Target, a PWI domain-containing protein from Emiliania huxleyi: MWPGRRSQVEWEVALSCGALEERIRPWVTRGWVSKKMEEYLGEDEPTLVNFVLDKLAARTAAAEVEAEVAKVLDEEAEPFTVKLWRMLLFEIKRAKATPS

Starting nanobody (VHH): EVQLVESGGGLVQPGGSLRLSCAASGVTFSDSTMGWFRQAPGKGREFVATHRLSDGDERTNYADSVKGRFTISRDNAGNSVYLQMNSLRAEDTAVYYCLFFAFDPPDPLRLKGYWGQGTQVTVSS

Predicted complex (target, then binder):
Amino acid sequence: MWPGRRSQVEWEVALSCGALEERIRPWVTRGWVSKKMEEYLGEDEPTLVNFVLDKLAARTAAAEVEAEVAKVLDEEAEPFTVKLWRMLLFEIKRAKATPS
Amino acid sequence: EVQLVESGGGLVQPGGSLRLSCAASGVTFSDSTMGWFRQAPGKGREFVATHRLSDGDERTNYADSVKGRFTISRDNAGNSVYLQMNSLRAEDTAVYYCLFFAFDPPDPLRLKGYWGQGTQVTVSS
């Protein structure tokens, strides 16, 4: 079960800040997603990795991302999405703490 | 409606062979991934082999535990994948699941992904 609407609200608030796309380290996000796909599917799957990254760029809600990746990750979709969102919130907070 | 139909599981002695088949009905994609995963009692689902088809290029990958013993192959026209399992061992005992996934070309923001129901492979003397 997705851990609740609090995480989604925090994500939406963070996305409304003007610094998200400019200060997130996209290589960190891509690398993490790629490693998770290797863990779950046995190899880095560029199709699925790019799909997830495209959904994030489109500011897709966590619940929708989970529902789509569950088509492939099955039961692992929820822990994947929760951990992904946790990492994204950390990156957003880090970016706000390091003014450019 | 999309369905994955697995077949070929059964009981076999150590050192024996089995051939698993999986047909993906309801879809025809030239750019897709099909593969086999397995789950032994009390364990998580484990990658076995994948076959990726992209722009006419074929790529296969195998778990280290099955390299040299298992061969994945694909019937491109029928969206079917096969797993030839040779030199079977007791640790190969598991339910084997077929996976199919691709982008949905009419809607690139959606995945088309499906799992089969599983077929039991038991390696026992």
């Amino acid at each position: 079960m997705w851990p609740g609407r609090r995480s989604q609200v925090e994500w939406e608030v963070a996305l409304s800040c003007g610094a998200l796309e400019e200060r997130i380290r996209p290589w960190v996000t891509r690398g993490w997603v790629s490693k998770k796909m290797e863990e779950y599917l046995g190899e880095d799957e560029p199709t699925l990795v790019n799909f997830v990254l495209d959904k994030l760029a489109a500011r897709t809600a966590a619940a929708e991302v989970e529902a789509e990746v569950a088509k492939v990750l099955d039961e692992e979709a929820e822990p994947f999405t929760v951990k992904l969102w946790r990492m994204l919130l950390f990156e957003i907070k880090r970016a706000k703490a390091t003014p450019s | 409606e999309v369905q994955l139909v697995e077949s070929g599981g059964g009981l076999v002695q150590p050192g024996g062979s089995l051939r698993l088949s999986c047909a993906a009905s309801g879809v025809t994609f030239s750019d897709s991934t099909m593969g086999w995963f397995r789950q032994a009692p009390g364990k998580g689902r484990e990658f076995v082999a994948t076959h990726r088809l992209s722009d006419g290029d074929e790529r296969t990958n195998y778990a280290d535990s099955v390299k040299g013993r298992f061969t994945i192959s694909r019937d491109n026209a029928g969206n079917s994948v096969y797993l030839q399992m040779n030199s079977l061992r007791a640790e190969d005992t598991a339910v084997y699941y077929c996976l199919f996934f691709a982008f949905d070309p009419p809607d690139p923001l959606r995945l088309k992904g499906y799992w089969g129901q599983g077929t039991q492979v038991t390696v026992s003397s």

The site takes in the target's helical residues Tyr40, Leu41, Thr47, Leu48, Phe51, Glu68, Ala70, Lys71, Val72 and Glu75, plus Gly42, Glu43, Glu45 and Asp74 in loops. The nanobody meets it mainly with CDR2, CDR3 and the framework. Numbering is sequential along each chain, with no antibody scheme. All structures and binding outcomes here are computer predictions, not measurements. Every mutation is in the nanobody, and each mutant is built on and compared with the running best.

F103D, in CDR3, leaves predicted binding essentially unchanged. Phe103 packs against the target's Thr47, which the aspartate only grazes, while the nanobody's Thr33 gains packing on the target's Glu45. The ring seems dispensable in this background, and the starting design remains the running best.

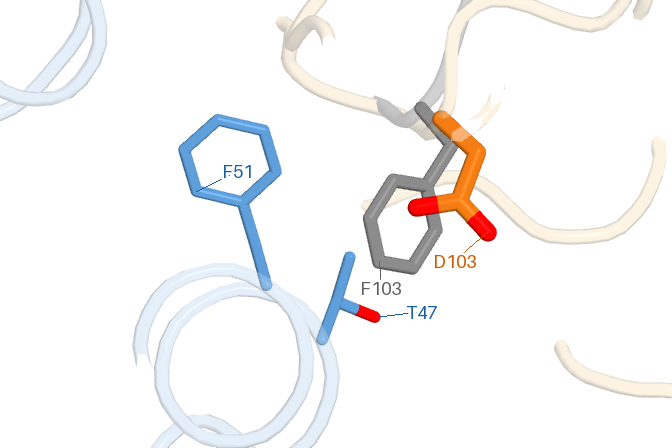
F103D beside target Thr47 and Phe51, with the old side chain gray, the new one orange and target residues blue. Throughout, dashed lines are the polar contacts of just the one model drawn; the text goes by what most predictions agree on, which may be fewer bonds.

With R52K/L53I/L109V, predicted binding is improved. In CDR2, Lys52 keeps the arginine's salt bridge to the target's Glu45 but drops its packing on Pro46, and position 53 makes no lasting contact either way. In CDR3, Val109 loses a backbone hydrogen bond to the target's Lys55. The nanobody's Arg110 and Leu111 also let go of target Glu68, but Phe103 gains packing on target Leu48, and Leu111 on target Val72. Better hydrophobic contact may outweigh the lost polar bonds, though no single mutation can be credited. This becomes the running best.

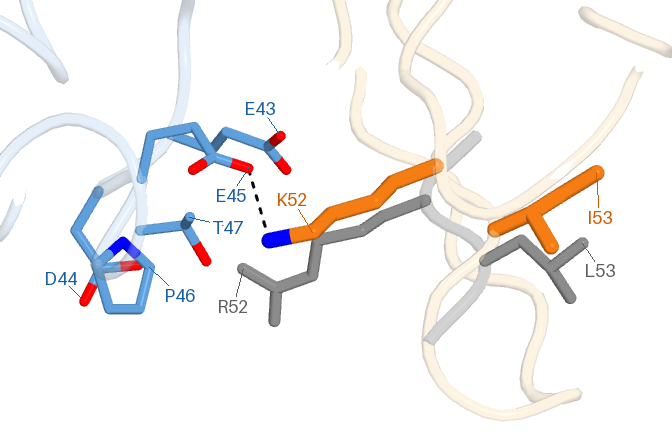
R52K and L53I by the target stretch from Glu43 to Thr47.

K112Y improves predicted binding and is carried forward. Neither lysine nor tyrosine at this CDR3 position touches the target consistently, so the contacts don't explain the gain.

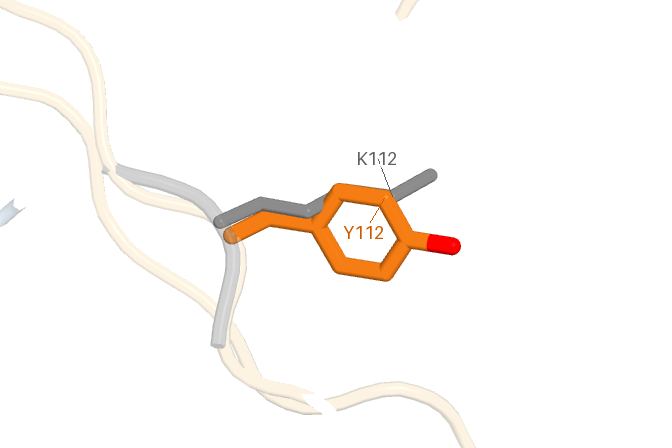
K112Y, with no target residue near enough to draw.

Predicted binding is improved by D104E/D107P/R110K, which becomes the running best. None of these CDR3 positions holds a stable target contact before or after. Proline restricts the backbone and might steady the loop, but that is a guess, and the mutations aren't separated.

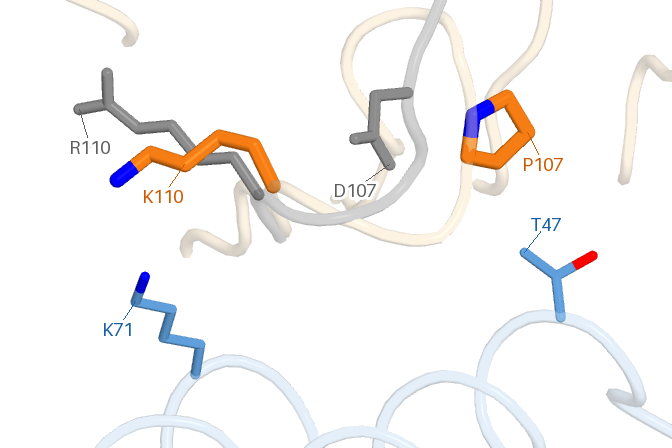
R110K and D107P with target Thr47 and Lys71.

K52R/F103S/P108Y reduces predicted binding and is set aside. Arg52 keeps the bridge to the target's Glu45 and regains Pro46, while Tyr108 makes no lasting contact. Phe103 by now packs on the target's Thr47, Leu48 and Phe51, a surface too broad for serine to cover. That loss, along with the nanobody's Trp115 leaving target Asp74, may outweigh the contacts gained elsewhere.

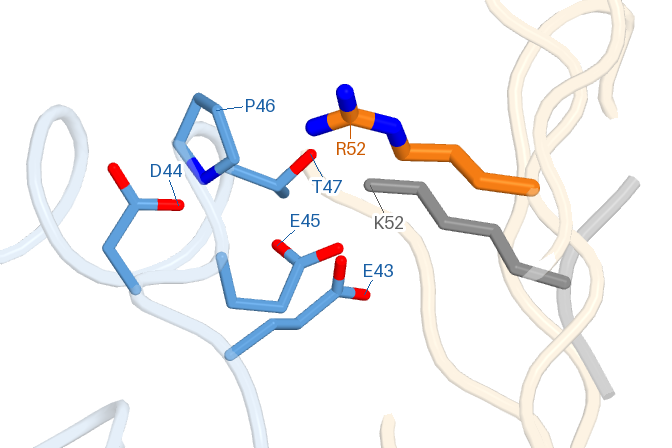
K52R near target Glu43, Glu45 and Pro46.

For K110S/L111N/G113Q, predicted binding is sharply reduced, and no reliable complex emerges. In the running best, CDR3's Leu111 packs on the target's Phe51, Lys71 and Val72 and makes a backbone hydrogen bond to Lys71. Polar asparagine would suit that greasy spot poorly, but glutamine at 113, where glycine just brushes target Lys71, could also be responsible.

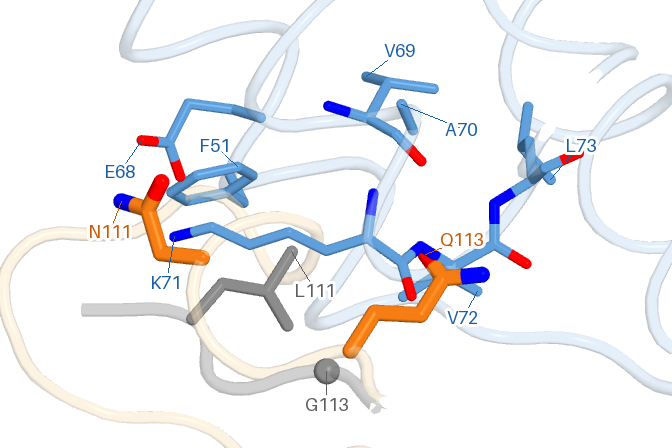
L111N and G113Q laid onto the earlier pose, near target Phe51, Lys71 and Val72.

K52Y/L111I/G113R greatly reduces predicted binding, leaving the nanobody's placement uncertain. Tyrosine cannot form Lys52's salt bridge, isoleucine branches closer to the backbone than leucine, and arginine adds bulk and positive charge near the target's Lys71. Any of these could contribute.

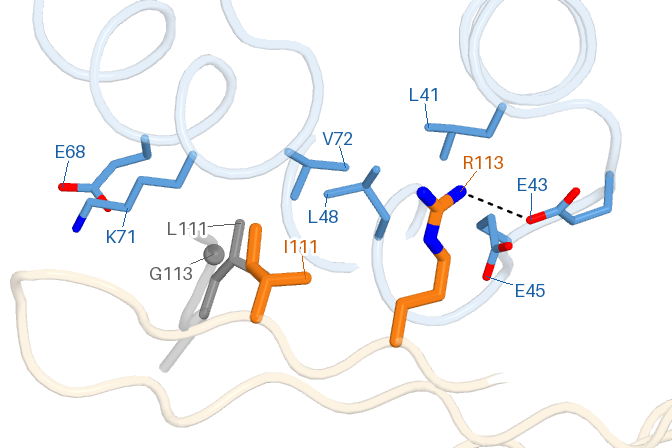
L111I and G113R among target Leu48, Lys71 and Val72.

Predicted binding is reduced with T33W/L99Q/Y114S. In CDR1, Trp33 packs on the target's Leu41, Glu43 and Glu45, where threonine had only glancing contact. In CDR3, Gln99 trades leucine's packing on target Val72 for a hydrogen bond to its backbone, and position 114 stays marginal. The new contacts may not repay the loss of a nonpolar partner for Val72.

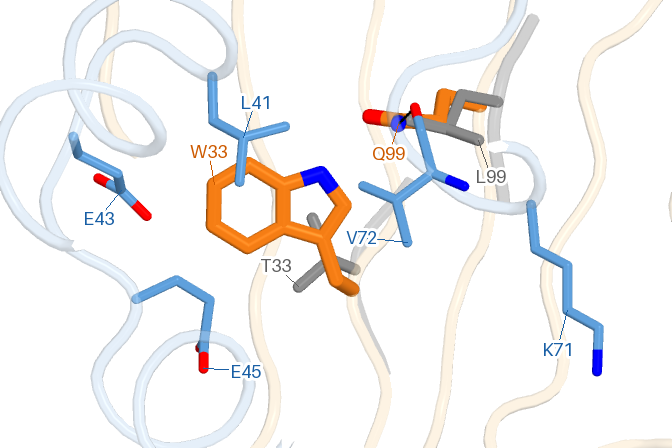
T33W and L99Q with target Leu41, Glu43, Glu45 and Val72.

G113F alone causes a large reduction in predicted binding. The ring does pack on the target's Leu48, Lys71 and Val72, but the nanobody shifts. Its framework loses the Arg45 salt bridge to target Asp74, Phe47's packing on target Leu41, and Asn61's hydrogen bond to the backbone of target Gly42. There seems to be no room for the ring in the original pose.

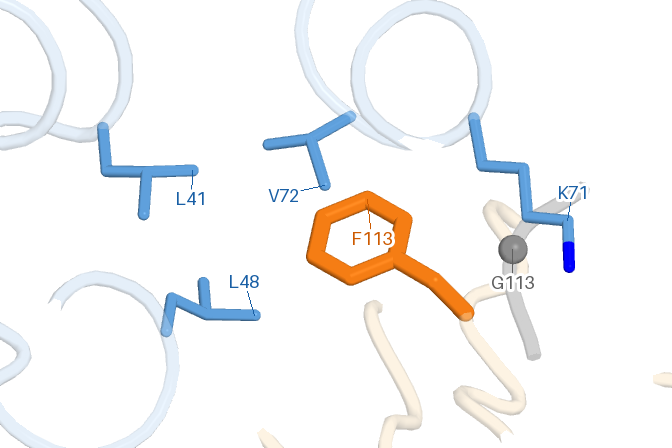
G113F against target Leu41, Leu48, Lys71 and Val72.

With L111K, predicted binding is heavily reduced and no trustworthy pose is found. This isolates position 111. Lysine would bring a charge to where leucine lies against the target's Phe51 and Val72, and next to the like charge of Lys71, so nonpolar fit probably matters here.

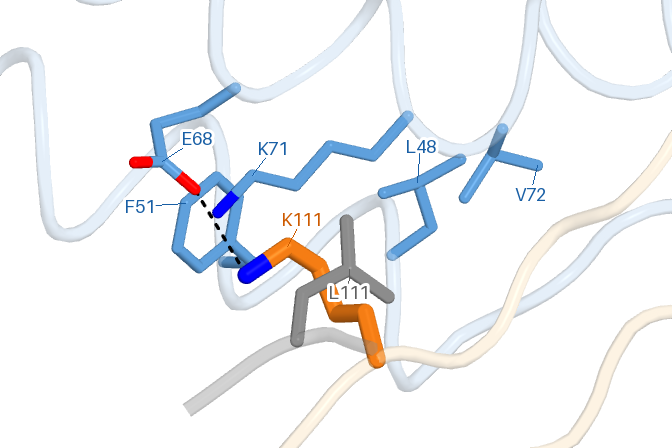
L111K with target Phe51, Lys71 and Val72.

L99M/F101D/L111Y reduces predicted binding severely, without a dependable model of the complex. All the replaced residues pack on the target's Val72, and Phe101 also rests on its Glu45. Aspartate would put acid beside acid, while tyrosine may be too bulky at 111. The milder methionine swap can't be judged in this company.

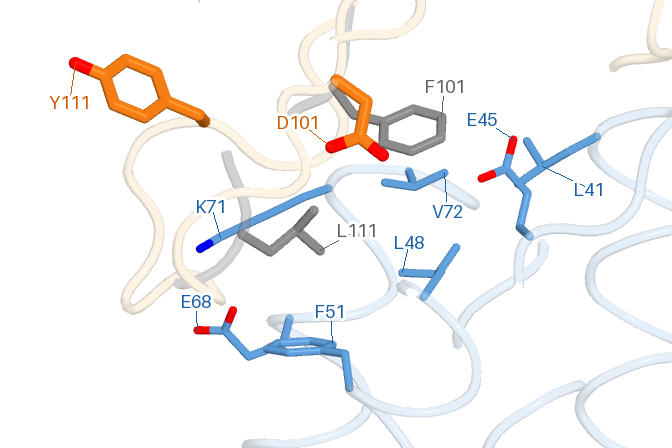
L111Y and F101D overlaid on the earlier pose, near target Glu45, Phe51 and Val72.

Predicted binding is about unchanged by K52R/V109L/Y112K, so the running best stays. Arg52 bridges to both Glu43 and Glu45 on the target, while the nanobody's Asn61 loses its packing on Glu43. Leu109 touches lightly, and Lys112 has no steady partner. Since this undoes K112Y without clear cost, the tyrosine's benefit may depend on context or be offset here.

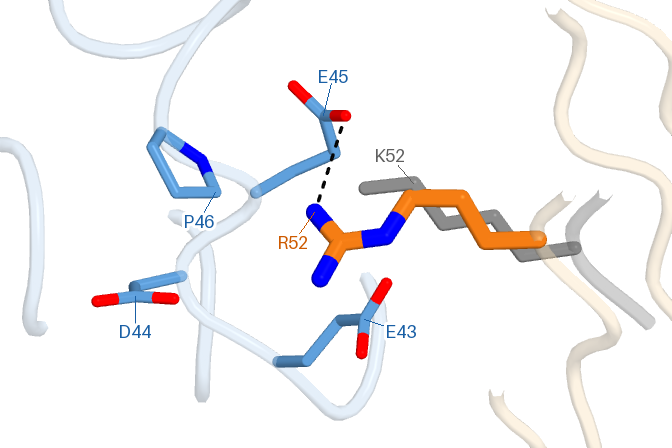
K52R alongside target Glu43 to Pro46.

L99Y leaves predicted binding much reduced. Leucine's packing on the target's Val72 disappears, and tyrosine only skims Leu41. The nanobody's Thr50 picks up target Glu43, evidently to little benefit. A large ring seems a poor match for the space leucine fills.

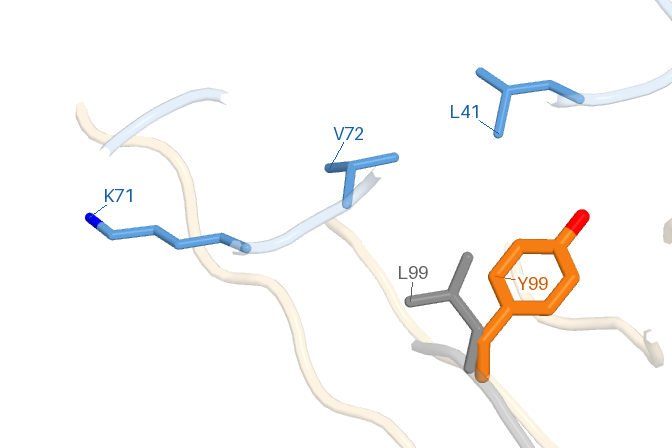
L99Y near target Leu41, Lys71 and Val72.

Under K52Y/F101Y/P107A, predicted binding is reduced. Tyr52 cannot replace the salt bridge to the target's Glu45, and Tyr101 keeps target Val72 but also loses Glu45. The nanobody's Asn61 gives up its bond to target Gly42, and Ala107 has no regular contact. A looser hold on the acidic loop is the likely cause.

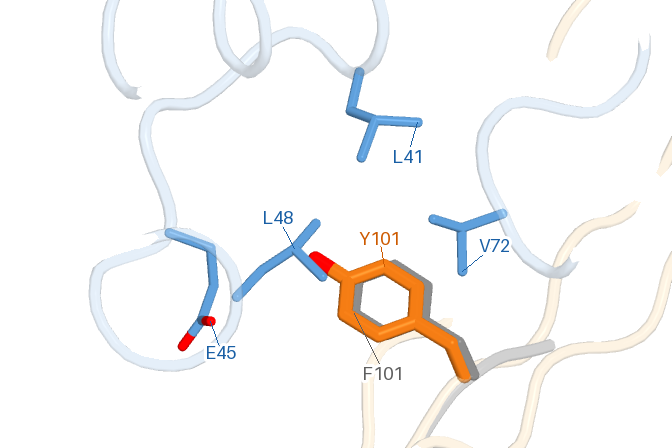
F101Y with target Leu41, Glu45, Leu48 and Val72.

T33I/L111W/Y114S brings a steep reduction in predicted binding, with no convincing docked arrangement. Thr33 and Tyr114 are only at the fringe of the interface, so suspicion falls on tryptophan, which may be too big for leucine's place against the target's Phe51 and Val72.

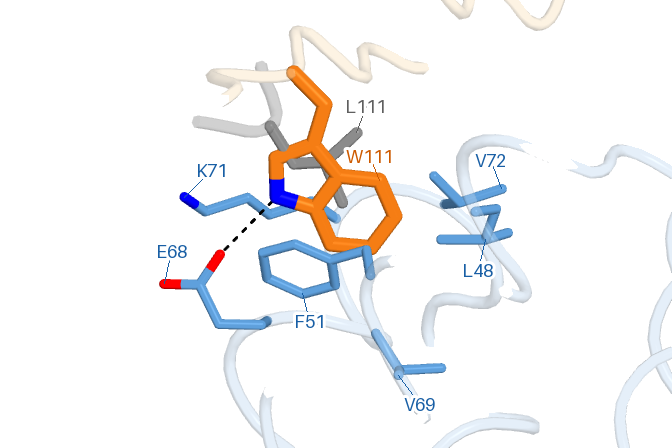
L111W among target Leu48, Phe51, Lys71 and Val72.

Predicted binding is greatly reduced for F101E/F103L/P108S, and the binding mode is unresolved. Glutamate would place negative charge by the target's Glu45 and nonpolar Val72, while leucine offers less surface than Phe103 to the target helix. Pro108 has no steady contact, though it could influence loop shape.

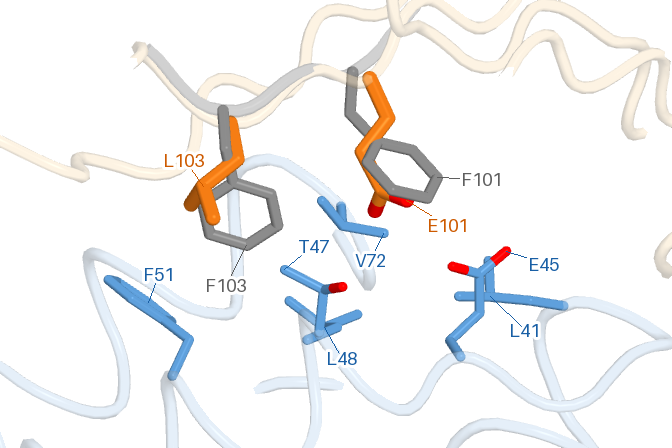
F101E and F103L superposed on the earlier pose, near target Glu45, Thr47, Phe51 and Val72.

K52R/F101R/F103R strongly reduces predicted binding. The nanobody moves, and the arginines form salt bridges with the target's acidic run of Asp74, Glu75 and Glu76. The original bridge to target Glu45 goes, as do framework contacts from Arg45, Phe47 and Asn61. The new charge pairs apparently can't replace the aromatic packing and framework grip.

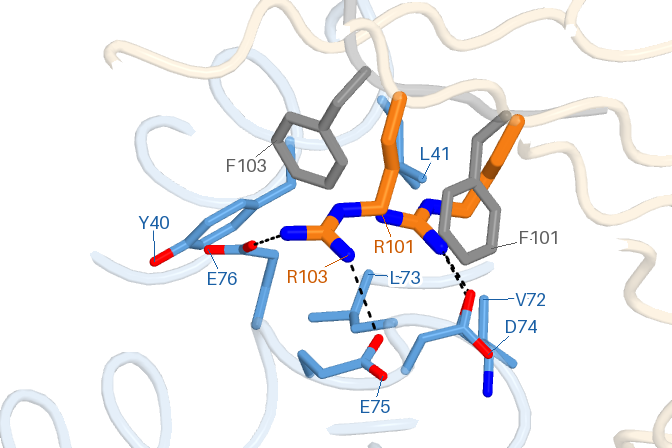
F101R and F103R near target Asp74, Glu75 and Glu76, with the old binder laid onto the new pose.

With L99A/P108S/G113T, predicted binding is far reduced and the nanobody can't be placed with confidence. Alanine is probably too short to reach the target's Val72 as leucine does, and threonine may crowd glycine's spot by target Lys71. The share due to Ser108 is unknown.

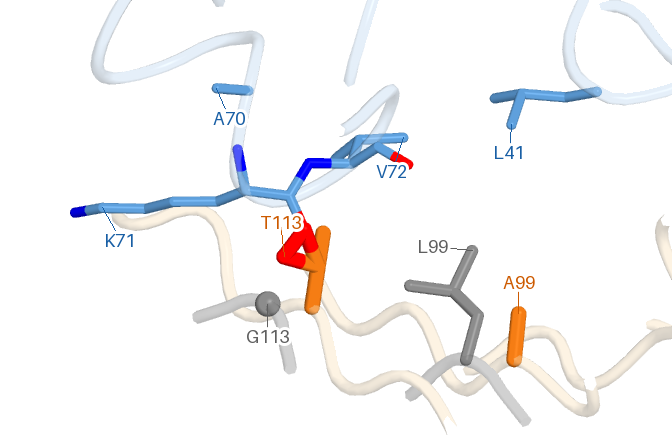
G113T and L99A near target Leu41, Lys71 and Val72.

K52R/I53L/P107D, which restores starting residues, reduces predicted binding. Arg52 still bridges to the target's Glu45, and positions 53 and 107 remain without stable contacts, so the interface offers no explanation. An indirect effect through loop shape is possible.

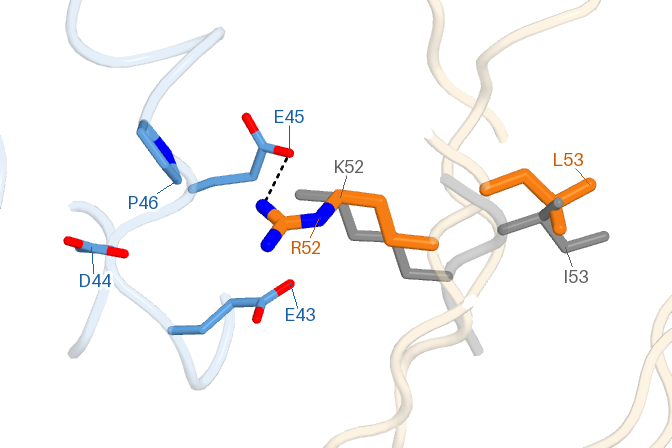
K52R and I53L beside target Glu43 to Pro46.

The best design overall carries R52K/L53I/D104E/D107P/L109V/R110K/K112Y. Its predicted binding is greatly improved over the start, with moderate confidence in the modelled interface.

Final sequence: EVQLVESGGGLVQPGGSLRLSCAASGVTFSDSTMGWFRQAPGKGREFVATHKISDGDERTNYADSVKGRFTISRDNAGNSVYLQMNSLRAEDTAVYYCLFFAFEPPPPVKLYGYWGQGTQVTVSS

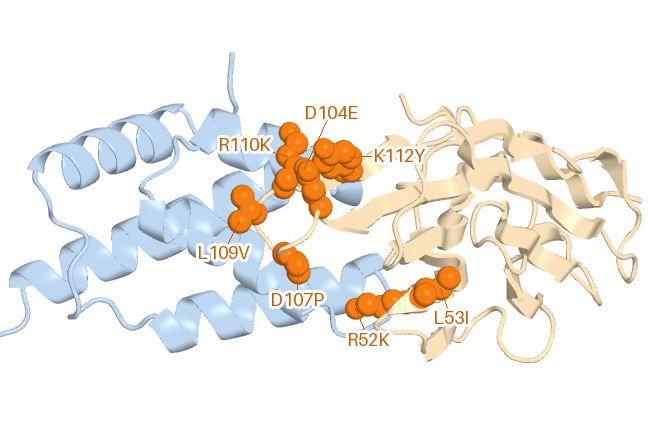
The final complex, target pale blue and nanobody pale orange, with side chains that differ from the start as orange spheres.

For this target, the predictions favor a nonpolar CDR3 face around its Val72 and Phe51. On the nanobody, that means leucine at 99 and 111, phenylalanine at 101, and glycine at 113. Phe103 covers the target's Thr47, Leu48 and Phe51 in the final design, although it was replaceable at the start.

Around that core, they favor lysine or arginine at nanobody position 52 to pair with the target's Glu45. The framework contacts are worth preserving too: Phe37 and Phe47 on target Leu41, Asn61 on the backbone of target Gly42, Arg45 with target Asp74, and Trp115 on target Val72 and Asp74.

The clearest things to avoid are lysine at 111 and large rings at 99 or 113, each of which lowers predicted binding on its own. Charge at 101 also fares badly, though it appears only in combinations. The modelled gains come from conservative swaps and positions with little direct contact, so the predictions favor varying the surrounding loop residues while keeping the core intact.